Designing a minibinder against the flagellar protein FliJ

The target, FliJ from Hypericibacter: MSALDQLVRLHRWRLEEERRKMAELQRLAERLTDQIKTLDESLEREAVAVKENKTLEMARAFAAFADLARLRREKLARSQTDVNLRIEQARESVLETYRELEKYEQAHKTREDRKQADIRRRERIREDEIGMDLHRRRR

The starting binder, 80 residues long: MSIAELVEKLIEMLPGGKAMDLFEQLVKELKKEMEKGNLSDDESFEKFKKKIKEKLEEQGYSSEVVKIIMEILDIARKMI

Modelled complex:
Amino acid sequence: MSALDQLVRLHRWRLEEERRKMAELQRLAERLTDQIKTLDESLEREAVAVKENKTLEMARAFAAFADLARLRREKLARSQTDVNLRIEQARESVLETYRELEKYEQAHKTREDRKQADIRRRERIREDEIGMDLHRRRR
Amino acid sequence: MSIAELVEKLIEMLPGGKAMDLFEQLVKELKKEMEKGNLSDDESFEKFKKKIKEKLEEQGYSSEVVKIIMEILDIARKMI
């Protein structure tokens, strides 16, 4: 196995690894979006309940809990921002690794084409030598 | 049931402002644990619920009051 073969295999492995990491980040981003949606929907249901049966105590209870939900939502939003930045960085890394892999794959193809041309040239020489030997033996 | 409706049930069972005092203490404990990052998964949240249940039982609250607090926490899980 040539050094060039090893470089192609290494970069294919790196690309697959980087794609897996990006996919994990994308799943995390989806989970964060789902969590915010669940939070918003639950808070909406609580707000409707308070509007239908307003007492001072119910309004105070809702306000206290809405403050907690707001704090949680802010943390989720910051995490979304962080994860989206990491996704962009991972995308750039995947593209760079892909471009490097293309370079090594083209170099490998060029070297393989040259190797096959050399094999065909050596086969023609050997065939010519066999023909000369057969000619000499008729003699 | 909503959290507000559960608080109203709690008020009917605990006179003299005690229900709101208990609820507000619960909110304070939730905020404290949220800031520590201790409510991030289901296992951690269940540990918190168990701690609150034991504390309420030690303070002498009825099983019906404890049940209402646990129901409030179950609904809260969706927002915390």
């Amino acid at each position: 196995m040539s050094a060039l073969d090893q470089l192609v295999r290494l970069h294919r492995w790196r690309l697959e690894e980087e794609r897996r990491k990006m996919a994990e980040l994308q799943r995390l981003a989806e989970r964060l979006t789902d969590q915010i949606k669940t939070l918003d929907e639950s808070l909406e249901r609580e707000a409707v309940a308070v509007k239908e049966n307003k007492t001072l105590e119910m309004a105070r209870a809702f306000a206290a809990f809405a403050d907690l939900a707001r704090l949680r939502r802010e943390k989720l939003a910051r995490s979304q921002t962080d994860v989206n930045l990491r996704i962009e960085q991972a995308r750039e890394s995947v593209l760079e690794t892909y471009r490097e892999l293309e370079k090594y794959e083209q170099a490998h193809k060029t070297r393989e084409d040259r190797k096959q041309a050399d094999i065909r040239r050596r086969e023609r020489i050997r065939e010519d030598e066999i023909g000369m030997d057969l000619h000499r033996r008729r003699r | 049931m909503s959290i507000a409706e559960l608080v109203e049930k709690l008020i009917e069972m605990l006179p003299g402002g005690k229900a709101m005092d208990l609820f507000e203490q619960l909110v304070k404990e939730l905020k404290k644990e949220m800031e520590k990052g201790n409510l991030s998964d289901d296992e951690s949240f269940e540990k918190f619920k168990k701690k609150i249940k034991e504390k309420l039982e030690e303070q002498g609250y009825s099983s019906e009051v404890v049940k209402i607090i646990m129901e409030i926490l179950d609904i809260a899980r969706k927002m915390i």

The site spans two target helices and the loop carrying Asn53. Target Met58, Ala61, Phe62, Ala64, Phe65, Leu68 and Leu71 form a nonpolar strip, bordered by charged residues such as Glu46, Glu57, Arg60 and Arg72. Every structure and outcome here is a computed prediction, not a laboratory measurement.

Each round modifies the best design so far and is judged against it. Substituted residues always belong to the binder, and the partners they touch belong to the target.

1. Problem: Glu8 grazes target Thr55 and Met58, and Ile11 rests on Glu57. Which way does predicted affinity move with Glu8→His/Ile11→Gln? Solution: Hardly anywhere, so the starting design stays. His8 settles against Met58 and Gln11 still meets Glu57, suggesting that this edge of the interface accepts polar side chains.

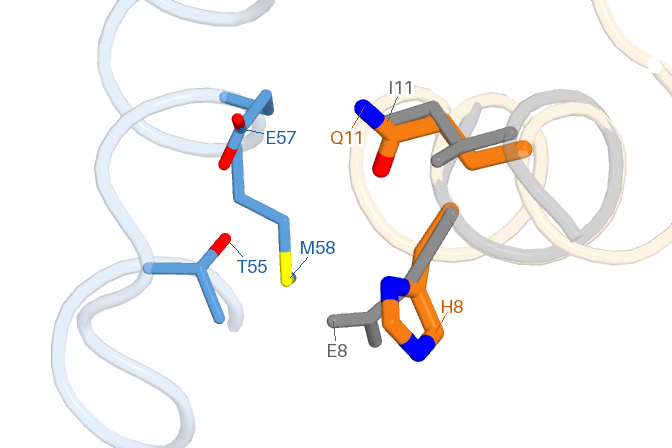
Glu8→His/Ile11→Gln near target Thr55, Glu57 and Met58, with old side chains gray, new ones orange and target residues blue. The close-ups each come from a single predicted structure, whose polar contacts are dashed; the text goes by what most predictions agree on, which may be fewer bonds.

2. Problem: Ala4 touches target Met58, while Val27 lies against Ala64, Phe65 and Leu68. Does the Ala4→Lys/Val27→Ile variant gain or lose affinity? Solution: It is predicted to lose a great deal. Lys4 meets Ala49 and Asn53 instead of Met58, and binder Ile27 and Leu30 both miss Phe65. Poorer coverage of the nonpolar strip may outweigh a new salt bridge from binder Lys31 to target Asp67.

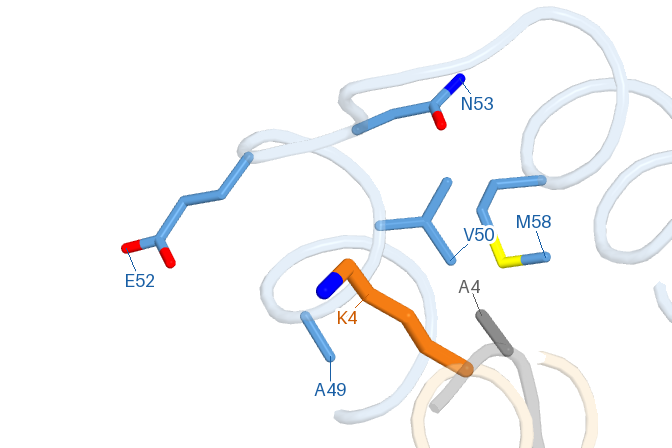
Ala4→Lys beside target Ala49, Asn53 and Met58.

3. Problem: Glu5 skims target Asn53 and Met58, and Ile11 contacts Glu57. Would you expect Glu5→Tyr/Ile11→Leu to loosen the binder's hold? Solution: No, the modelled hold is about the same, and neither substitution is kept. Tyr5 finds no lasting partner and Leu11 takes over the Glu57 contact, so probably little new surface is buried.

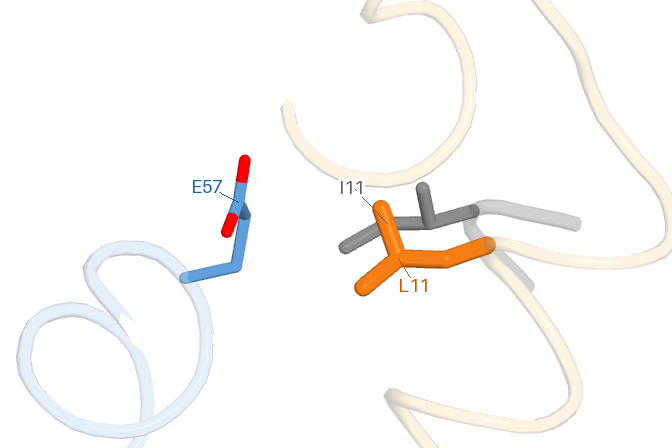
Ile11→Leu beside target Glu57.

4. Problem: Ala4 touches target Met58, Glu24 forms a salt bridge with Arg60, and Met79 lies among Ser42, Leu43, Glu46 and Phe65. Is predicted binding increased, decreased or unchanged by Ala4→Pro/Glu24→Leu/Met79→Glu? Solution: Greatly decreased, with no reliable placement on the target. Proline may disturb the first helix, leucine cannot form the salt bridge, and Glu79 would bring like charge near target Glu46. Any of these could contribute.

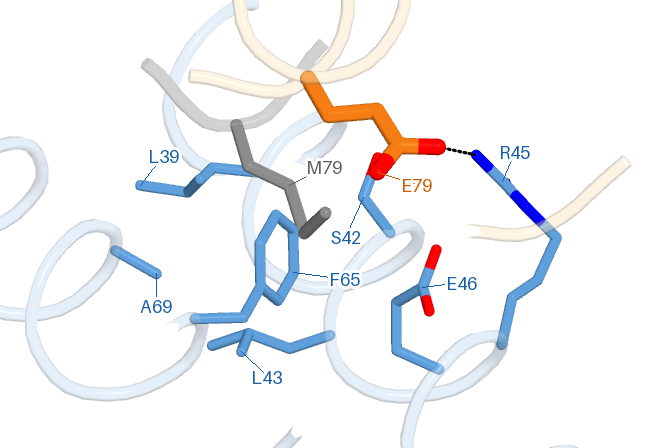
Met79→Glu with target Ser42, Leu43, Glu46 and Phe65.

5. Problem: Leu30 in the second helix and the terminal Ile80 both contact target Phe65 and Leu68. Where does predicted affinity go with Leu30→Ser/Ile80→Val? Solution: Sharply downward, and no dependable complex emerges. Both side chains shrink and one turns polar, which plausibly leaves this hydrophobic patch poorly covered.

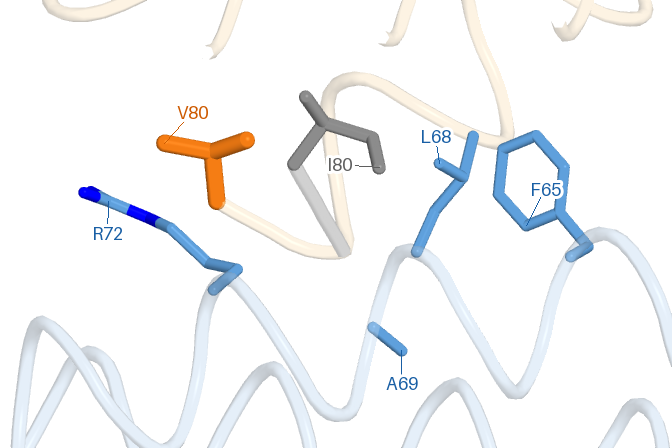
Ile80→Val, overlaid on the earlier design's pose, near target Phe65, Leu68 and Arg72.

6. Problem: Ala4, Lys31 and Ala76 touch target Met58, Leu68 and Phe65, respectively. Is affinity gained or lost with Ala4→Lys/Lys31→Glu/Ala76→Gly? Solution: Much is lost in the prediction, and the binder's position becomes uncertain. Lys4 is a suspect shared with round 2, but Glu31 could also repel target Asp67, and glycine could destabilize the fourth helix.

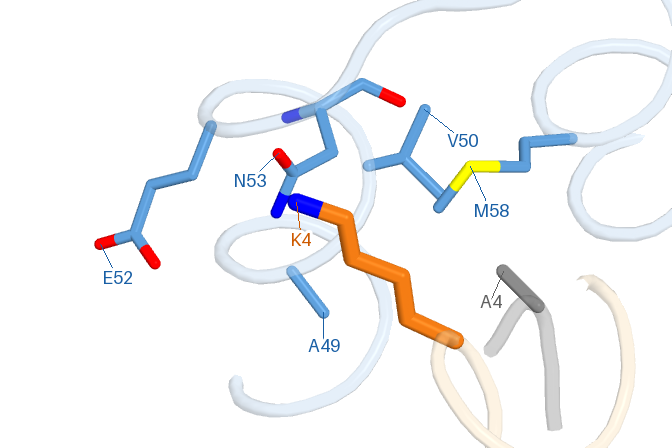
Ala4→Lys, overlaid on the earlier design's pose, near target Ala49, Asn53 and Met58.

7. Problem: Glu8 grazes target Thr55 and Met58, Phe23 covers Ala61 and Phe65, and Met79 meets Ser42, Leu43, Glu46 and Phe65. Should Glu8→Asp/Phe23→Leu/Met79→Ala loosen the hold? Solution: Yes, the predicted hold is far weaker, with no trustworthy binding geometry. Trimming two large side chains around Phe65 is a likely cause, though their effects are not separated.

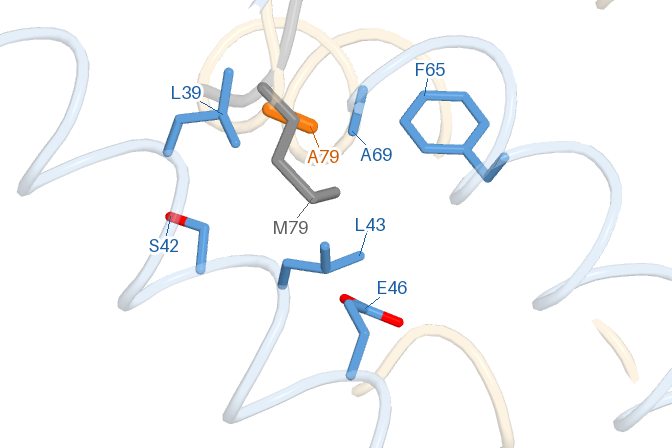
Met79→Ala, overlaid on the earlier design's pose, near target Ser42, Leu43, Glu46 and Phe65.

8. Problem: Ile3 touches target Glu46 and Phe65 and makes a backbone hydrogen bond to Glu46, while Met20 lies along Glu57 and Arg60. Does Ile3→Asn/Met20→Leu leave predicted binding increased, decreased or unchanged? Solution: Decreased. Both positions keep their partners and Leu20 adds Ala61, but binder Ala4 loses Met58, and binder Leu30 and Ala76 lose Phe65. The cost may lie in this looser fit elsewhere.

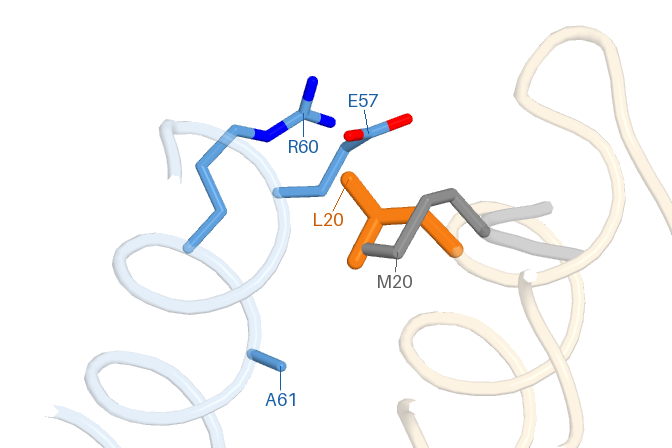
Met20→Leu with target Glu57, Arg60 and Ala61.

9. Problem: Ala4 in the first helix touches target Met58, and Lys47 in the third has no stable partner. Which direction does predicted affinity take with Ala4→Met/Lys47→Glu? Solution: Upward, and both substitutions are carried forward. Met4 reaches Glu46, Val50, Met58, Ala61 and Phe62, and its backbone hydrogen-bonds to Glu46. Glu47 stays off the target. A flexible nonpolar chain filling space between the target helices is the likelier explanation, although neither substitution is tested alone.

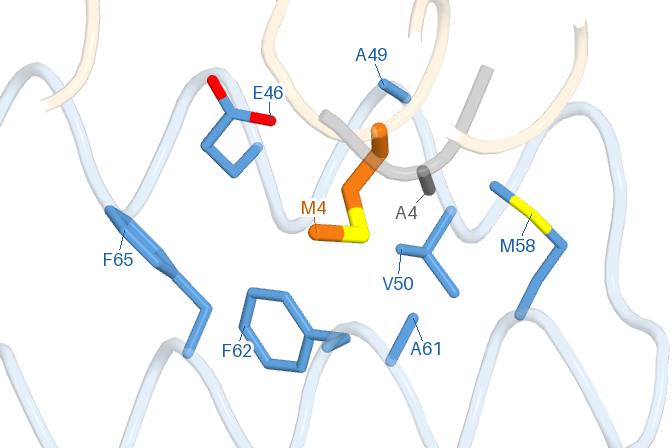
Ala4→Met among target Glu46, Val50, Met58, Ala61 and Phe62.

10. Problem: Glu5 now brushes target Ala49, and Leu30 leans on Leu68. Does Glu5→Arg/Leu30→Tyr gain or lose affinity? Solution: Neither; predicted affinity is much the same, and the round 9 design stays. Arg5 contacts Ala49 and forms a salt bridge with Glu52, while Tyr30 keeps Leu68. The bridge may add little because water competes for exposed charges.

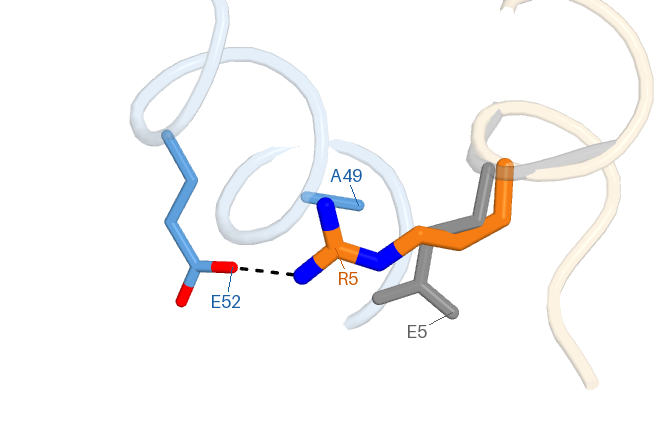
Glu5→Arg beside target Ala49 and Glu52.

11. Problem: Ser2, ahead of the first helix, skims target Glu46 and Ala49, while Glu8 touches Asn53 and Met58 and hydrogen-bonds to Asn53. Would Ser2→Trp/Glu8→Asn loosen the hold? Solution: No, the computed hold barely changes, and the pair is set aside. Trp2 rests on Ala49, and Asn8 preserves the hydrogen bond and the Met58 contact. A lone alanine probably offers the large ring little shelter.

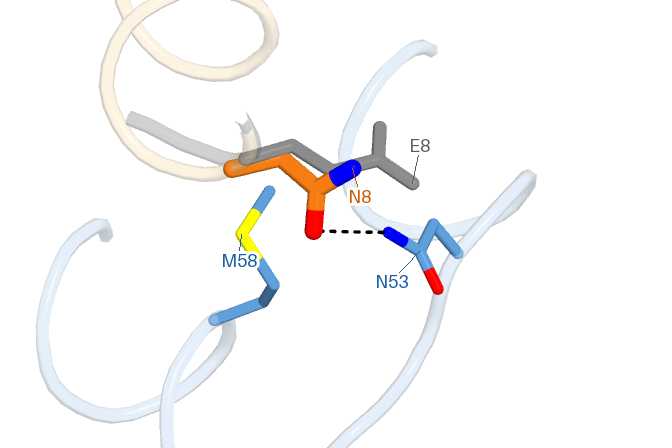
Glu8→Asn beside target Asn53 and Met58.

12. Problem: Leu30 contacts target Leu68, and Ile75 in the fourth helix has no regular partner. How would you classify the effect of Leu30→Met/Ile75→Ser on predicted binding? Solution: Essentially unchanged, so neither is adopted. Met30 appears to do the same nonpolar job against Leu68, and Ser75 remains clear of the target.

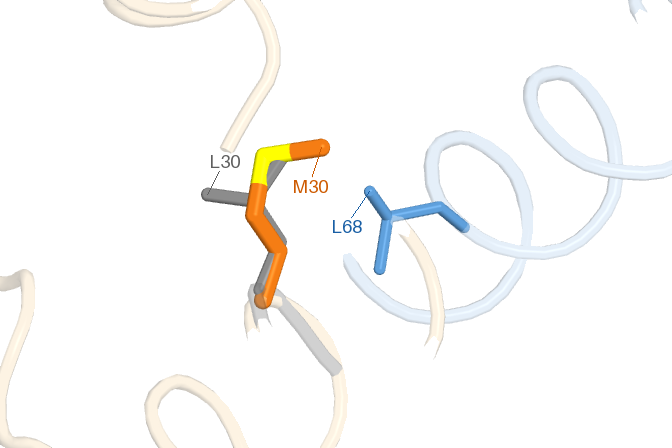
Leu30→Met beside target Leu68.

13. Problem: Glu8 engages target Asn53 and Met58, Ala76 touches Phe65, and Met79 meets Leu39, Ser42, Leu43 and Phe65. Which way does Glu8→Asp/Ala76→Asn/Met79→Ala move predicted affinity? Solution: Far downward, leaving no convincing placement. Shortening Met79 while putting a polar group beside Phe65 probably spoils the packing there. However, this variant shares both Asp8 and Ala79 with round 7, so Ala79 cannot be singled out.

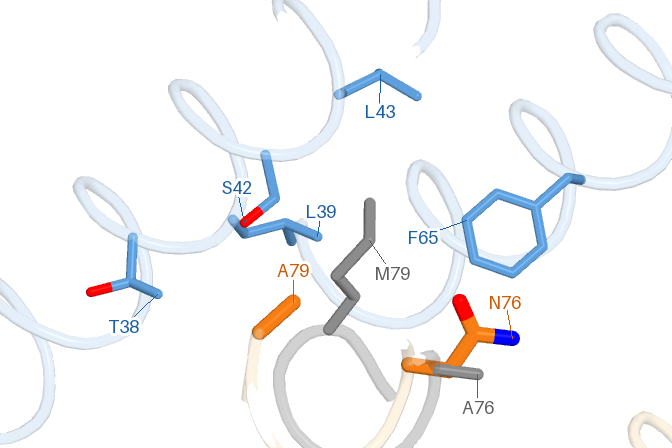
Ala76→Asn/Met79→Ala, overlaid on the earlier design's pose, near target Leu39, Ser42, Leu43 and Phe65.

14. Problem: Glu8 contacts target Met58 and hydrogen-bonds to Asn53, while Ile80 touches Leu68 and bonds to Arg72 through its backbone. Does the Glu8→Phe/Ile80→Lys variant gain or lose affinity? Solution: It loses predicted affinity. Phe8 retains only Met58, and Lys80 merely grazes Gln35 and Arg72. Losing contact with Asn53 may matter, as may placing a positive side chain near Arg72.

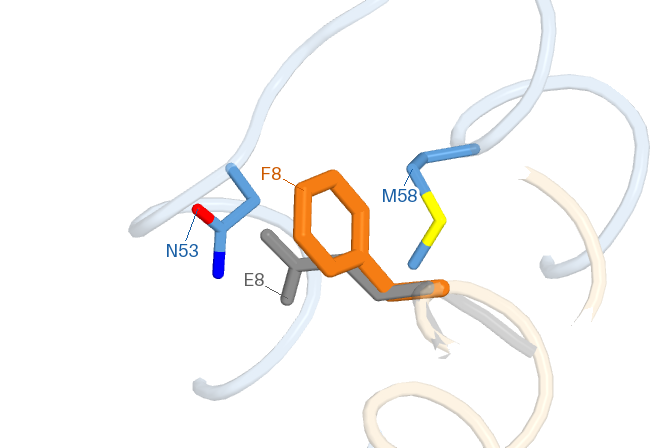
Glu8→Phe beside target Asn53 and Met58.

15. Problem: Met34 lies against target Leu68 and Arg72, and Met79 against Leu39, Ser42, Leu43 and Phe65. Do you expect Met34→Tyr/Met79→Glu to loosen the hold? Solution: Yes, the modelled hold weakens greatly. The binder shifts, and neither new residue keeps a lasting contact. A charge probably suits the largely nonpolar surroundings of position 79 poorly, and a rigid ring may fit badly at 34.

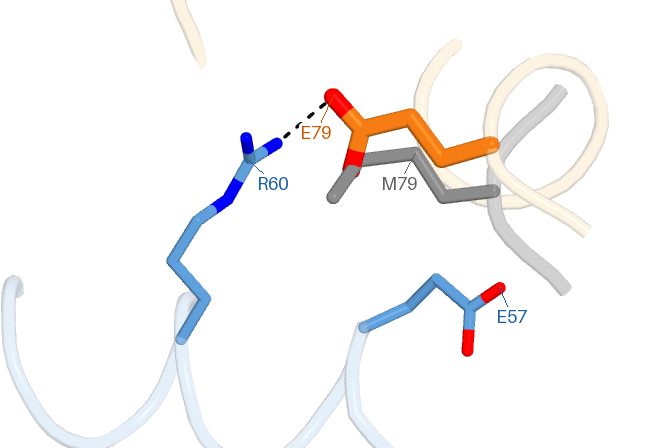
Met79→Glu, with the earlier binder overlaid on the variant's pose and target Glu57 and Arg60 drawn.

16. Problem: Ile3 engages target Glu46 and Phe65, Met79 meets Leu39, Ser42, Leu43 and Phe65, and Ile80 contacts Leu68 and Arg72. Is predicted binding increased, decreased or unchanged with Ile3→Val/Met79→Phe/Ile80→Asp? Solution: Decreased. Val3 keeps its partners, but Phe79 gives up Ser42 and Leu43, and Asp80 gives up Leu68. Both make backbone hydrogen bonds to Arg72, which apparently do not repay the lost packing.

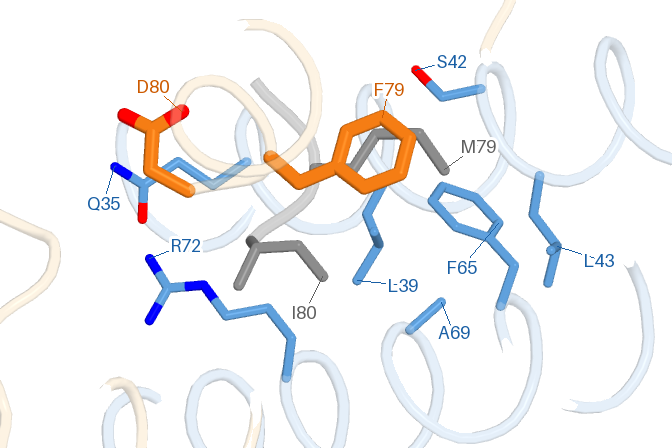
Met79→Phe/Ile80→Asp near target Leu39, Ser42, Leu43, Phe65 and Arg72.

17. Problem: Glu8 engages target Asn53 and Met58, Met20 touches Glu57, Arg60 and Ala61, and Lys31 lies across Leu68 and Leu71. Where does predicted affinity move with Glu8→Met/Met20→Thr/Lys31→Met? Solution: Upward, making this the best design so far. Met8 keeps both partners without the hydrogen bond, Thr20 touches Arg60 and hydrogen-bonds to the Glu57 backbone, and Met31 covers Asp67, Leu68 and Leu71. Binder Asp21 also gains a salt bridge to Arg60. The combination seems to match nonpolar chains to the strip and polar groups to its border, though no single substitution can claim the gain.

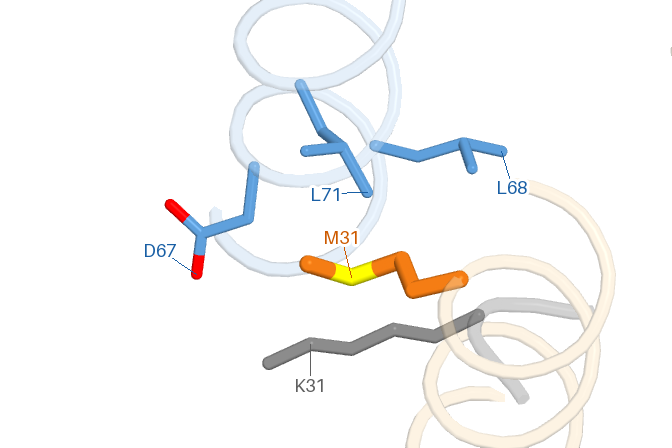
Lys31→Met beside target Asp67, Leu68 and Leu71.

18. Problem: Met4 sits among target Glu46, Val50, Met58, Ala61, Phe62 and Phe65, while Met34 now spans Leu68, Leu71, Arg72 and Lys75. Is affinity gained or lost with Met4→Phe/Met34→Ser? Solution: A large loss is predicted. Phe4 keeps the same partners, whereas Ser34 only brushes Lys75 and binder Glu35 loses Leu71. This points toward lost packing at position 34, although strain from the bulkier Phe4 cannot be excluded.

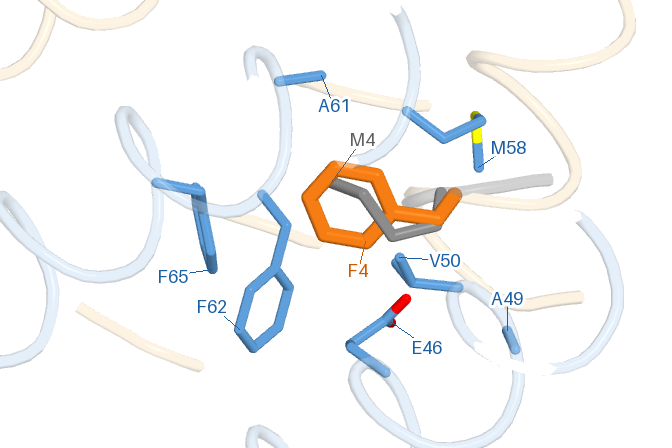
Met4→Phe among target Glu46, Val50, Met58, Ala61, Phe62 and Phe65.

19. Problem: Met34 spans target Leu68, Leu71, Arg72 and Lys75, Glu35 touches Leu71, and the Ile80 backbone bonds to Arg72. Would Met34→Ile/Glu35→Arg/Ile80→Met loosen the hold? Solution: No, the predicted hold is about equal, and the variant is not kept. Ile34 retains Leu71 and Lys75, Arg35 and Met80 preserve the earlier contacts, and binder Met79 adds Leu39 and a backbone hydrogen bond to Arg72. These gains may offset isoleucine's shorter reach.

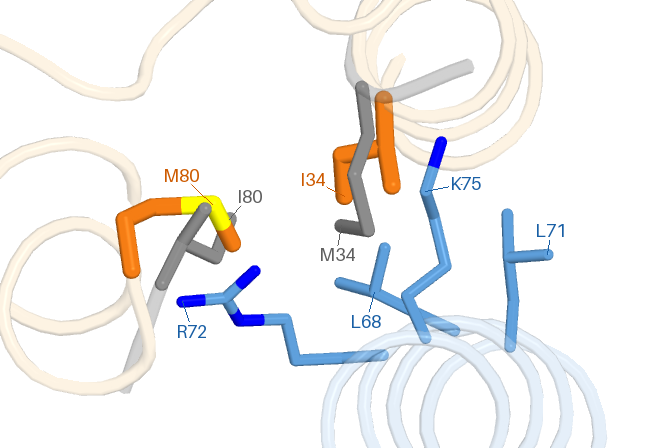
Met34→Ile/Ile80→Met near target Leu68, Leu71, Arg72 and Lys75.

The best design overall comes from round 17. It carries Ala4→Met/Glu8→Met/Met20→Thr/Lys31→Met/Lys47→Glu, has a confidently modelled interface, and is predicted to bind better than the starting design.

Its sequence: MSIMELVMKLIEMLPGGKATDLFEQLVKELMKEMEKGNLSDDESFEEFKKKIKEKLEEQGYSSEVVKIIMEILDIARKMI

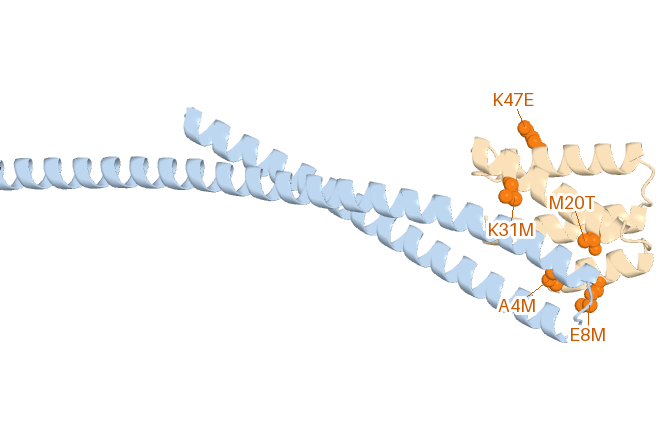
The final complex, with the target pale blue, the binder pale orange and the side chains that differ from the start as orange spheres.

For this target, the predictions favor long, flexible nonpolar side chains along the hydrophobic strip. Binder Met4 fills the space around target Val50, Met58 and Phe62, with binder Met8 alongside. Binder Ile3, Phe23 and Met79 surround target Phe65, while binder Val27, Leu30, Met31 and Met34 cover the stretch from target Ala64 to Lys75. At the border, the predictions favor polar partners: binder Thr20 for the target Glu57 backbone, binder Asp21 and Glu24 for target Arg60, and backbone groups near the binder's ends for target Glu46 and Arg72. Binder positions 2, 5 and 11 tolerate the substitutions tried, and position 30 accepts methionine or tyrosine.

Because substitutions come in groups, what to avoid is an inference. The predictions disfavor variants with lysine or proline at binder position 4, serine at 30 or 34, a charge at 80, glycine or asparagine at 76, or alanine, glutamate or phenylalanine in place of Met79. Above all, they favor keeping the target's nonpolar strip covered from Met58 to Leu71.